Scientist: The target is a GIY-YIG domain-containing protein from Vibrio mangrovi.

Target sequence: MEMNKFDFMVNGAEISSPSPAIYCLVSMNPRCIYIGQTNSKLGVLGRFSQHLSETSSNTFKQRIRTLFNYDEYTYDSIHGTYFSLPNRECFTSSASDYREAIEGLVQSELISIAAQKKFIVVSRVSKNRLCEQSEIKTLSQAVVEKFGKFLRCF

Starting minibinder: MTEKEKKAREILKKLGFTDEEVELFDKVYEIYKGGMPNPEEDEKKVRKILKKLELKKRVVTLYVVDILQANGDFVEEVLKDLKDKVKKNQ

Modelled complex:
């Protein structure tokens, strides 16, 4: 059997660069959304690869298997998008509390939007004192707007 | 049992969990709270327990587990906010 070739294009160098980001992975079958944060040295692309792999860092697959009682999860279509955060120490810190504040607000806001499109948000919700800062609220609103537009395409 | 864990159970009951379903939540929560030292085996145990719940209640269960395990200042407020958001979607 002859394997088909796959071609793809990467627009925007930051997807593979070390930079802080909030990201969104969408499975169409089952209809699930994972929202996370990263400052991976391999960028958002590297984090997506981890999620799609068979390593223990594949949290998206773990949640799908757990929710839908699958022994194994194979997918035919996964969509991804991301939002680059300002490249400042508070967002790049290993402590990750600024990224987690945004992640938590975004998760909380997207539950309703995702449900309208029959998606289950599978990533966790958290809140810390940083959620009250105006910059964190503003960035979170921008992420929700981008991911909301993205979700409306499905 | 902490006040946050008590509040979580109250929220589950307000969302329509029966006493038996709260016991299933408790079993799942204890596995995650224990740190899942045998990840594949522990995930299988969680799947078996969650299979006894309808999908909507599995989602709620995992959200509450995540909230209770989160390191944050406002766990009780997040639990209340979750109730409002999940109730709106159910």
């Amino acid at each position: 059997m002859e394997m088909n070739k796959f071609d793809f294009m990467v627009n925007g160098a930051e997807i593979s660069s070390p930079s802080p980001a909030i990201y969104c992975l969408v499975s169409m079958n089952p209809r699930c959304i994972y929202i996370g944060q990263t400052n991976s040295k391999l960028g958002v692309l590297g984090r997506f690869s981890q999620h799609l792999s068979e390593t223990s860092s594949n949290t998206f697959k773990q949640r799908i298997r757990t929710l839908f009682n699958y022994d194994e999860y194979t997918y035919d279509s996964i969509h991804g998008t991301y939002f680059s955060l300002p490249n400042r120490e508070c967002f790049t810190s290993s402590a990750s509390d600024y990224r987690e504040a945004i992640e938590g607000l975004v998760q909380s806001e997207l539950i309703s939007i995702a449900a309208q499109k029959k998606f289950i948000v599978v990533s966790r919700v958290s809140k810390n004192r940083l959620c009250e800062q105006s910059e964190i609220k503003t960035l979170s609103q921008a992420v929700v707007e981008k991911f909301g537009k993205f979700l409306r395409c499905f | 049992m902490t006040e946050k864990e008590k509040k979580a159970r109250e929220i589950l009951k307000k969302l329509g969990f029966t006493d038996e379903e709260v016991e299933l939540f408790d079993k799942v929560y204890e596995i995650y709270k224990g740190g899942m030292p045998n990840p594949e085996e522990d995930e299988k145990k969680v799947r078996k327990i969650l299979k006894k719940l309808e999908l909507k209640k599995r989602v709620v269960t995992l959200y509450v587990v995540d909230i209770l395990q989160a390191n944050g200042d406002f766990v009780e407020e997040v639990l209340k906010d979750l109730k409002d958001k999940v109730k709106k979607n159910q």

Every structure and every change in binding here is predicted by computation, not measured.

What does the binder substitution K51D do?

Colleague: Predicted affinity rises, making this the current lead. Lys51, on helix 3, rests against the target's Asn69, and aspartate keeps that contact while adding a hydrogen bond. The binder's Arg47 and Asp66 also gain hydrogen bonds, to target Asn69 and the Val125 backbone respectively, so the benefit may be partly indirect.

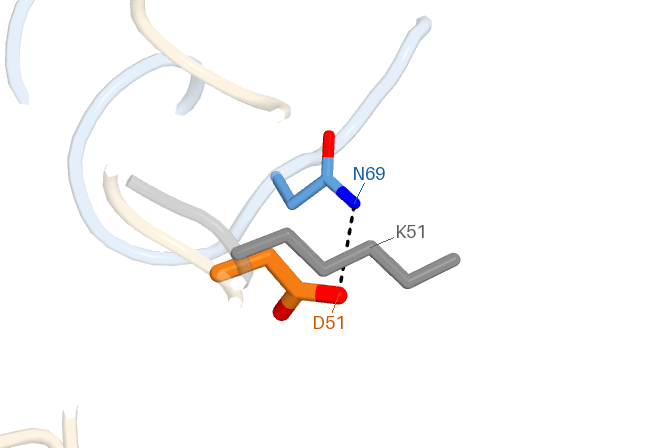
K51D beside target Asn69, with the old side chain gray, the new one orange and the target blue. The close-ups each come from a single predicted structure, whose polar contacts are dashed; only those that persist from model to model count as bonds in the text.

Scientist: What about L62Q, on helix 4?

Colleague: It scores far below the current lead. Leu62 lies against the target's Arg63 and Leu67, and with glutamine there is no reliable prediction of how the binder sits. A polar amide probably suits that hydrophobic contact poorly.

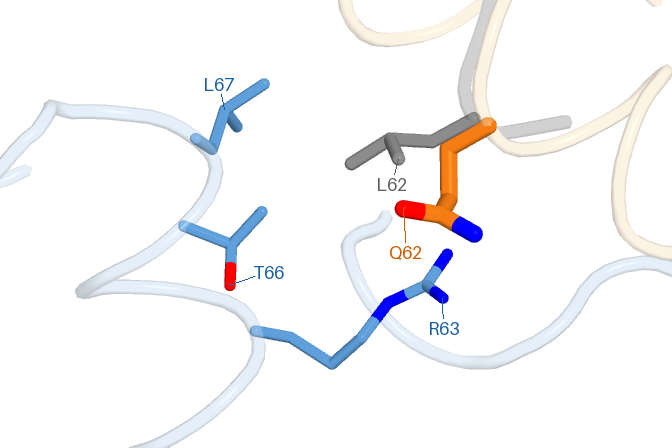
L62Q overlaid on the earlier pose, near target Arg63, Thr66 and Leu67.

Scientist: And D66Y, a turn further along?

Colleague: Predicted affinity falls steeply. Asp66 forms a salt bridge with target Arg63, touches Arg124 and hydrogen-bonds to the Val125 backbone. The variant cannot be placed with confidence, plausibly because tyrosine removes the charge and puts a large ring where a short side chain fits.

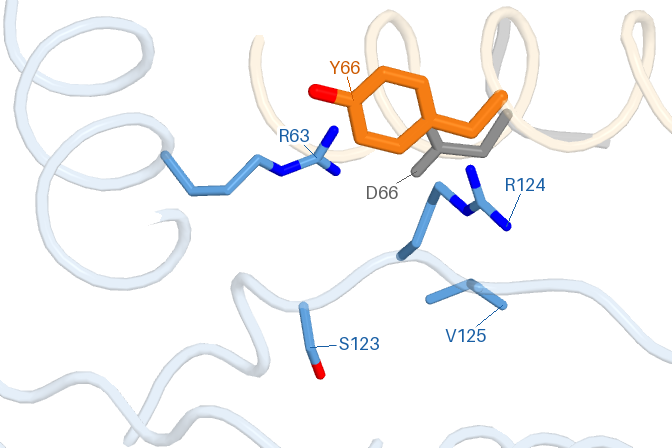
D66Y overlaid on the earlier pose, with target Arg63, Ser123, Arg124 and Val125.

Scientist: How does the trial of Y63L+V78Q+D81E go?

Colleague: It gives a much poorer predicted binder. Tyr63, on helix 4, contacts target Ile111, Val121 and Val125 and hydrogen-bonds to the Val121 backbone, whereas leucine reaches only Val125. On helix 5, Gln78 still touches target Lys127, and Glu81 keeps the salt bridge to it but loses a hydrogen bond to target Ser108. Losing the tyrosine looks the likeliest cause, though it isn't tested alone.

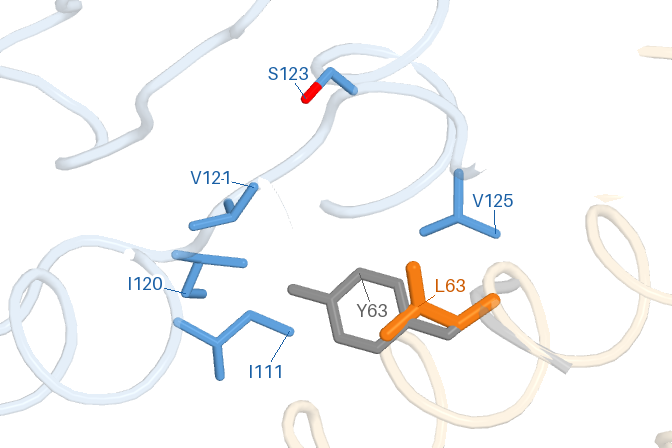
Y63L among target Ile111, Ile120, Val121, Ser123 and Val125.

Scientist: What happens with I67V?

Colleague: It scores below the current lead. Either side chain at this helix 4 position only grazes target Val125, so the direct contacts explain little. Nearby, however, the binder's Leu62 loses target Arg63, and its Tyr63 loses Ile111 and the backbone bond to Val121. Isoleucine's extra methyl group may help hold those neighbours in place.

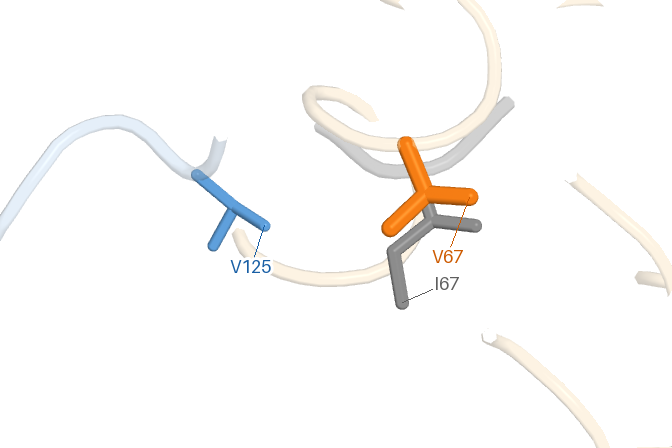
I67V next to target Val125.

Scientist: And D73F+D81L?

Colleague: Predicted affinity falls sharply. Each substitution trades a salt bridge for simple packing. In the binder's loop, Asp73 pairs with target Arg129, which phenylalanine merely leans on. Leu81 touches target Ser108, but gives up the hydrogen bond to it and the bridge to Lys127. The binder's Lys85 also loses its bridge to target Glu109. The lost charge pairs probably matter, but their shares can't be separated.

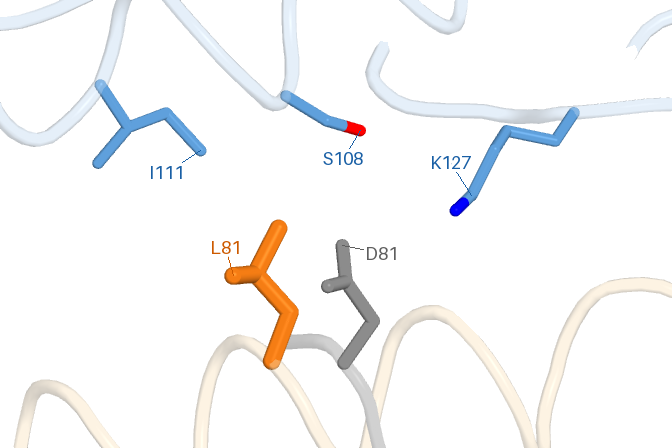
D81L with target Ser108, Ile111 and Lys127.

Scientist: What does R58I do?

Colleague: It makes a far poorer predicted binder. Arg58, on helix 4, lies along target Leu67 and hydrogen-bonds to its backbone. Isoleucine is shorter and its side chain cannot donate that bond, which may be why no dependable binding arrangement emerges.

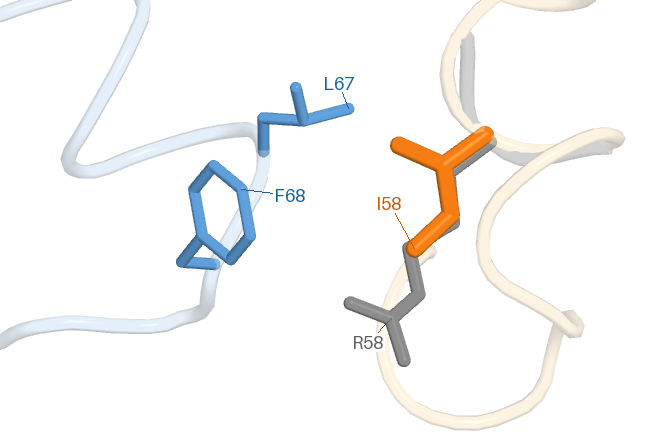
R58I overlaid on the earlier pose, beside target Leu67 and Phe68.

Scientist: How about R47A+L50M+R58W?

Colleague: That scores far below the current lead. Arg47, on helix 3, spans target Arg65, Thr66, Asn69 and Tyr70, making hydrogen bonds there and a salt bridge to Asp71. Alanine has neither the reach nor the charge for that. Tryptophan also replaces Arg58, with its backbone bond, while Leu50 only brushes target Thr66. I suspect the missing arginines, but the substitutions come together and the variant's placement is too uncertain to read new contacts.

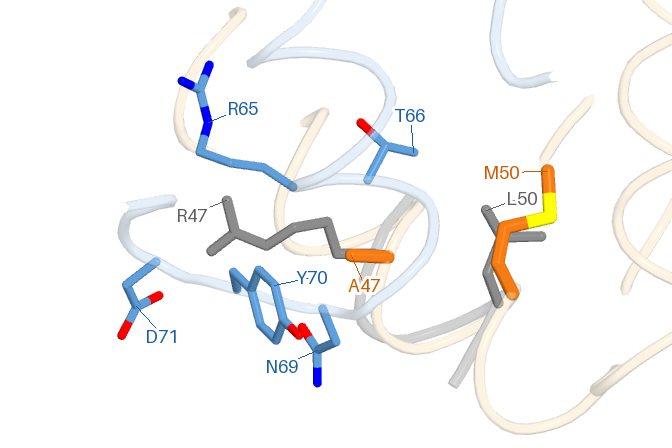
R47A+L50M overlaid on the earlier pose, with target Arg65, Thr66, Asn69, Tyr70 and Asp71.

Scientist: What comes of D81F+N89L, both on helix 5?

Colleague: Predicted affinity is about unchanged, so the K51D design stays the current lead. Phe81 rests on target Ser108 without the aspartate's hydrogen bond or its bridge to Lys127, and binder residue 89 shifts from target Ser112 to Ile111. Either Asp81's polar contacts are dispensable or the new packing makes up for them. That suggests the D73F+D81L result involves more than losing Asp81.

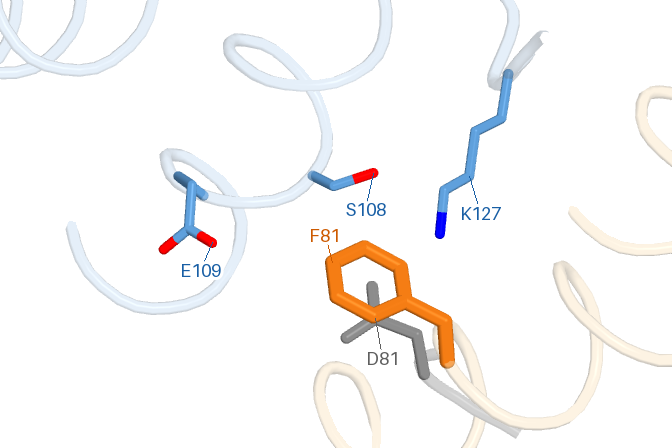
D81F near target Ser108, Glu109 and Lys127.

Scientist: And L62P?

Colleague: It is a much poorer predicted binder, with no trustworthy pose. Proline removes the leucine that meets target Arg63 and Leu67, and, lacking a backbone NH, probably distorts helix 4 too. Since helix-friendly glutamine also fares badly, the leucine itself seems to matter.

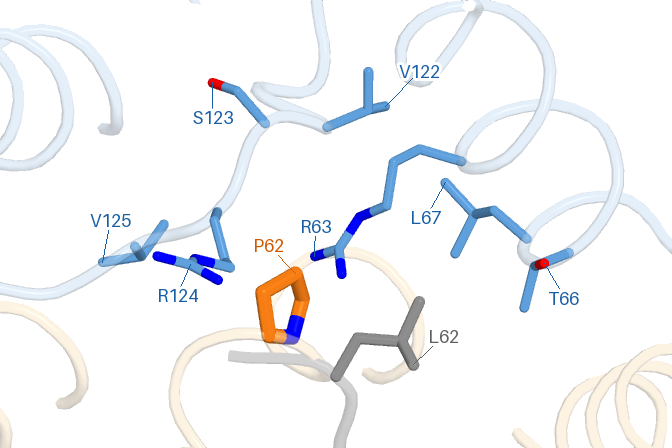
L62P overlaid on the earlier pose, with target Arg63, Thr66, Leu67 and Val122 through Val125.

Scientist: What about L50F+F74Y+K88A?

Colleague: It scores above the current lead and replaces it. Phe50 settles onto target Thr66, which leucine hardly reaches, and the binder's Val46 joins it there. In the loop, Tyr74 keeps phenylalanine's contacts with target Lys127, Asn128, Arg129, Cys131 and Glu132, and adds a hydrogen bond to Glu132. Position 88, on helix 5, has no lasting target contact either way. The larger side chain at 50 and the hydroxyl at 74 could each contribute, apparently outweighing losses such as binder Glu77's bridge to target Arg129.

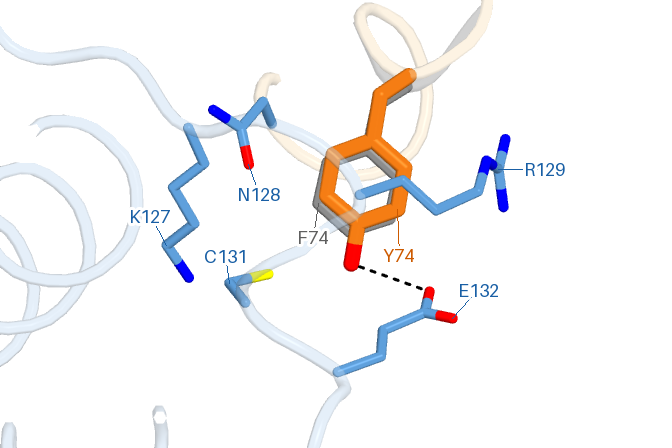
F74Y against target Lys127, Asn128, Arg129, Cys131 and Glu132.

Scientist: How does E43D+R47L+V78R compare with that?

Colleague: Predicted affinity falls a long way, and the complex can't be modelled confidently. On helix 3, Glu43 bridges to target Arg65 and Arg47 to target Asp71. The shorter aspartate might strain the first pair, and leucine cannot form the second. Arginine at 78 would also put a positive charge where valine touches target Lys127. Any of these could be responsible.

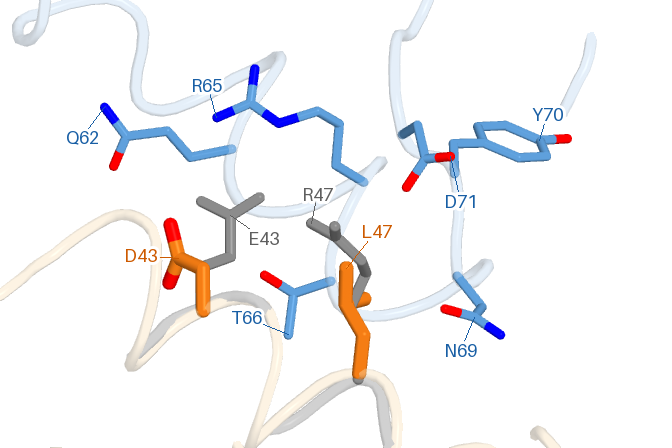
E43D+R47L overlaid on the earlier pose, with target Gln62, Arg65, Thr66, Asn69, Tyr70 and Asp71.

Scientist: And D51R+V78A?

Colleague: This is a better predicted binder and becomes the current lead. Arg51 lies against target Asn69 in place of aspartate's hydrogen bond, Ala78 nearly loses touch with target Lys127, and the binder's Lys85 drops a hydrogen bond to target Ser108. These contacts don't explain the gain, and neither substitution can take sole credit.

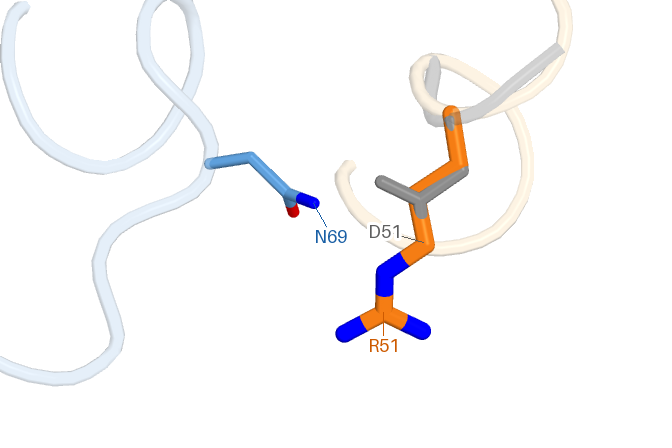
D51R beside target Asn69.

Scientist: What does R51L do from there?

Colleague: It scores about level, so Arg51 stays. Leucine meets target Asn69 as arginine does, and the binder's Ile67 gains contact with target Val125. Position 51 therefore seems not to need a particular charge.

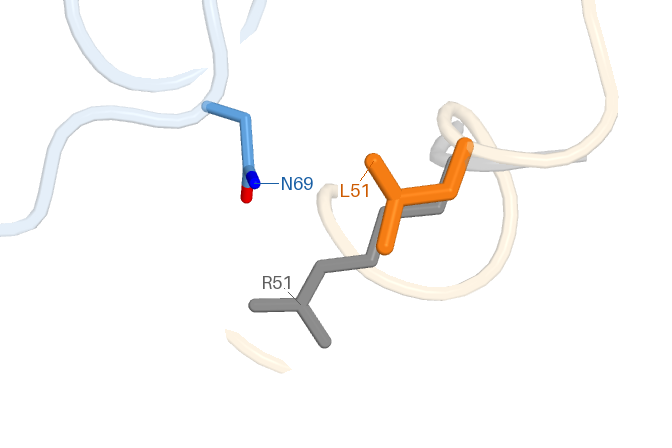
R51L beside target Asn69.

Scientist: How about E43Q+Y74N?

Colleague: Predicted affinity falls. Gln43 exchanges the salt bridge with target Arg65 for a hydrogen bond to Gln62. Asn74 only skims target Asn128 and Glu132, losing tyrosine's broad packing and its hydrogen bond, and the binder's Glu77 ends up near the similarly charged Glu132. Both substitutions may contribute.

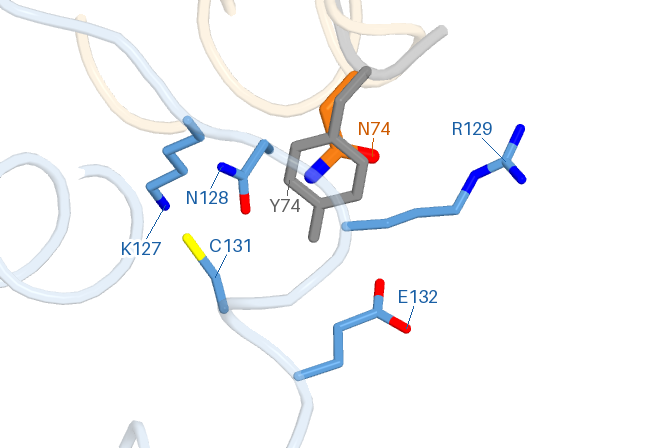
Y74N with target Lys127, Asn128, Arg129, Cys131 and Glu132.

Scientist: Which design comes out best overall?

Colleague: The one from the D51R+V78A trial, which differs from the start by L50F+K51R+F74Y+V78A+K88A. It is a far better predicted binder than the starting design, and its interface is modelled with confidence.

Its sequence: MTEKEKKAREILKKLGFTDEEVELFDKVYEIYKGGMPNPEEDEKKVRKIFRKLELKKRVVTLYVVDILQANGDYVEEALKDLKDKVKANQ

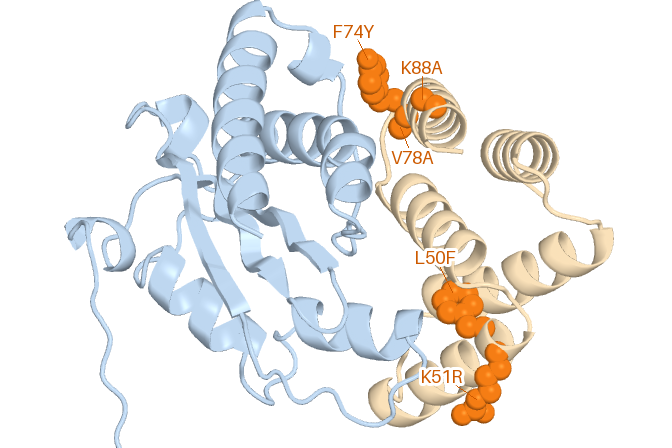
The final complex, with the target pale blue, the binder pale orange and the side chains that differ from the start as orange spheres.

Scientist: So what does this target want from a binder?

Colleague: The predictions favor a helix 4 that combines hydrophobic packing with hydrogen bonds to the target's backbone. Single substitutions give the clearest support: a long donor, Arg58, at target Leu67; hydrophobic Leu62 beside it; a short acid, Asp66, at target Arg63; and isoleucine over valine at 67. Aromatic Tyr63, against target Ile111, Val121 and Val125, probably belongs with them.

On the flanks, where the evidence comes from combined substitutions, they favor complementary charges, with binder Glu43, Arg47 and Asp73 facing target Arg65, Asp71 and Arg129 respectively. They also favor rings, with Phe50 on target Thr66 and Tyr74 reaching target Glu132. Binder position 51 accepts varied chemistry, 78 and 88 tolerate alanine, and 81 and 89 may have some freedom. The predictions argue against glutamine or proline at 62, a bulky neutral residue at 66, smaller side chains at 63 or 74, and hydrophobic replacements for Arg47, Arg58 or Asp73.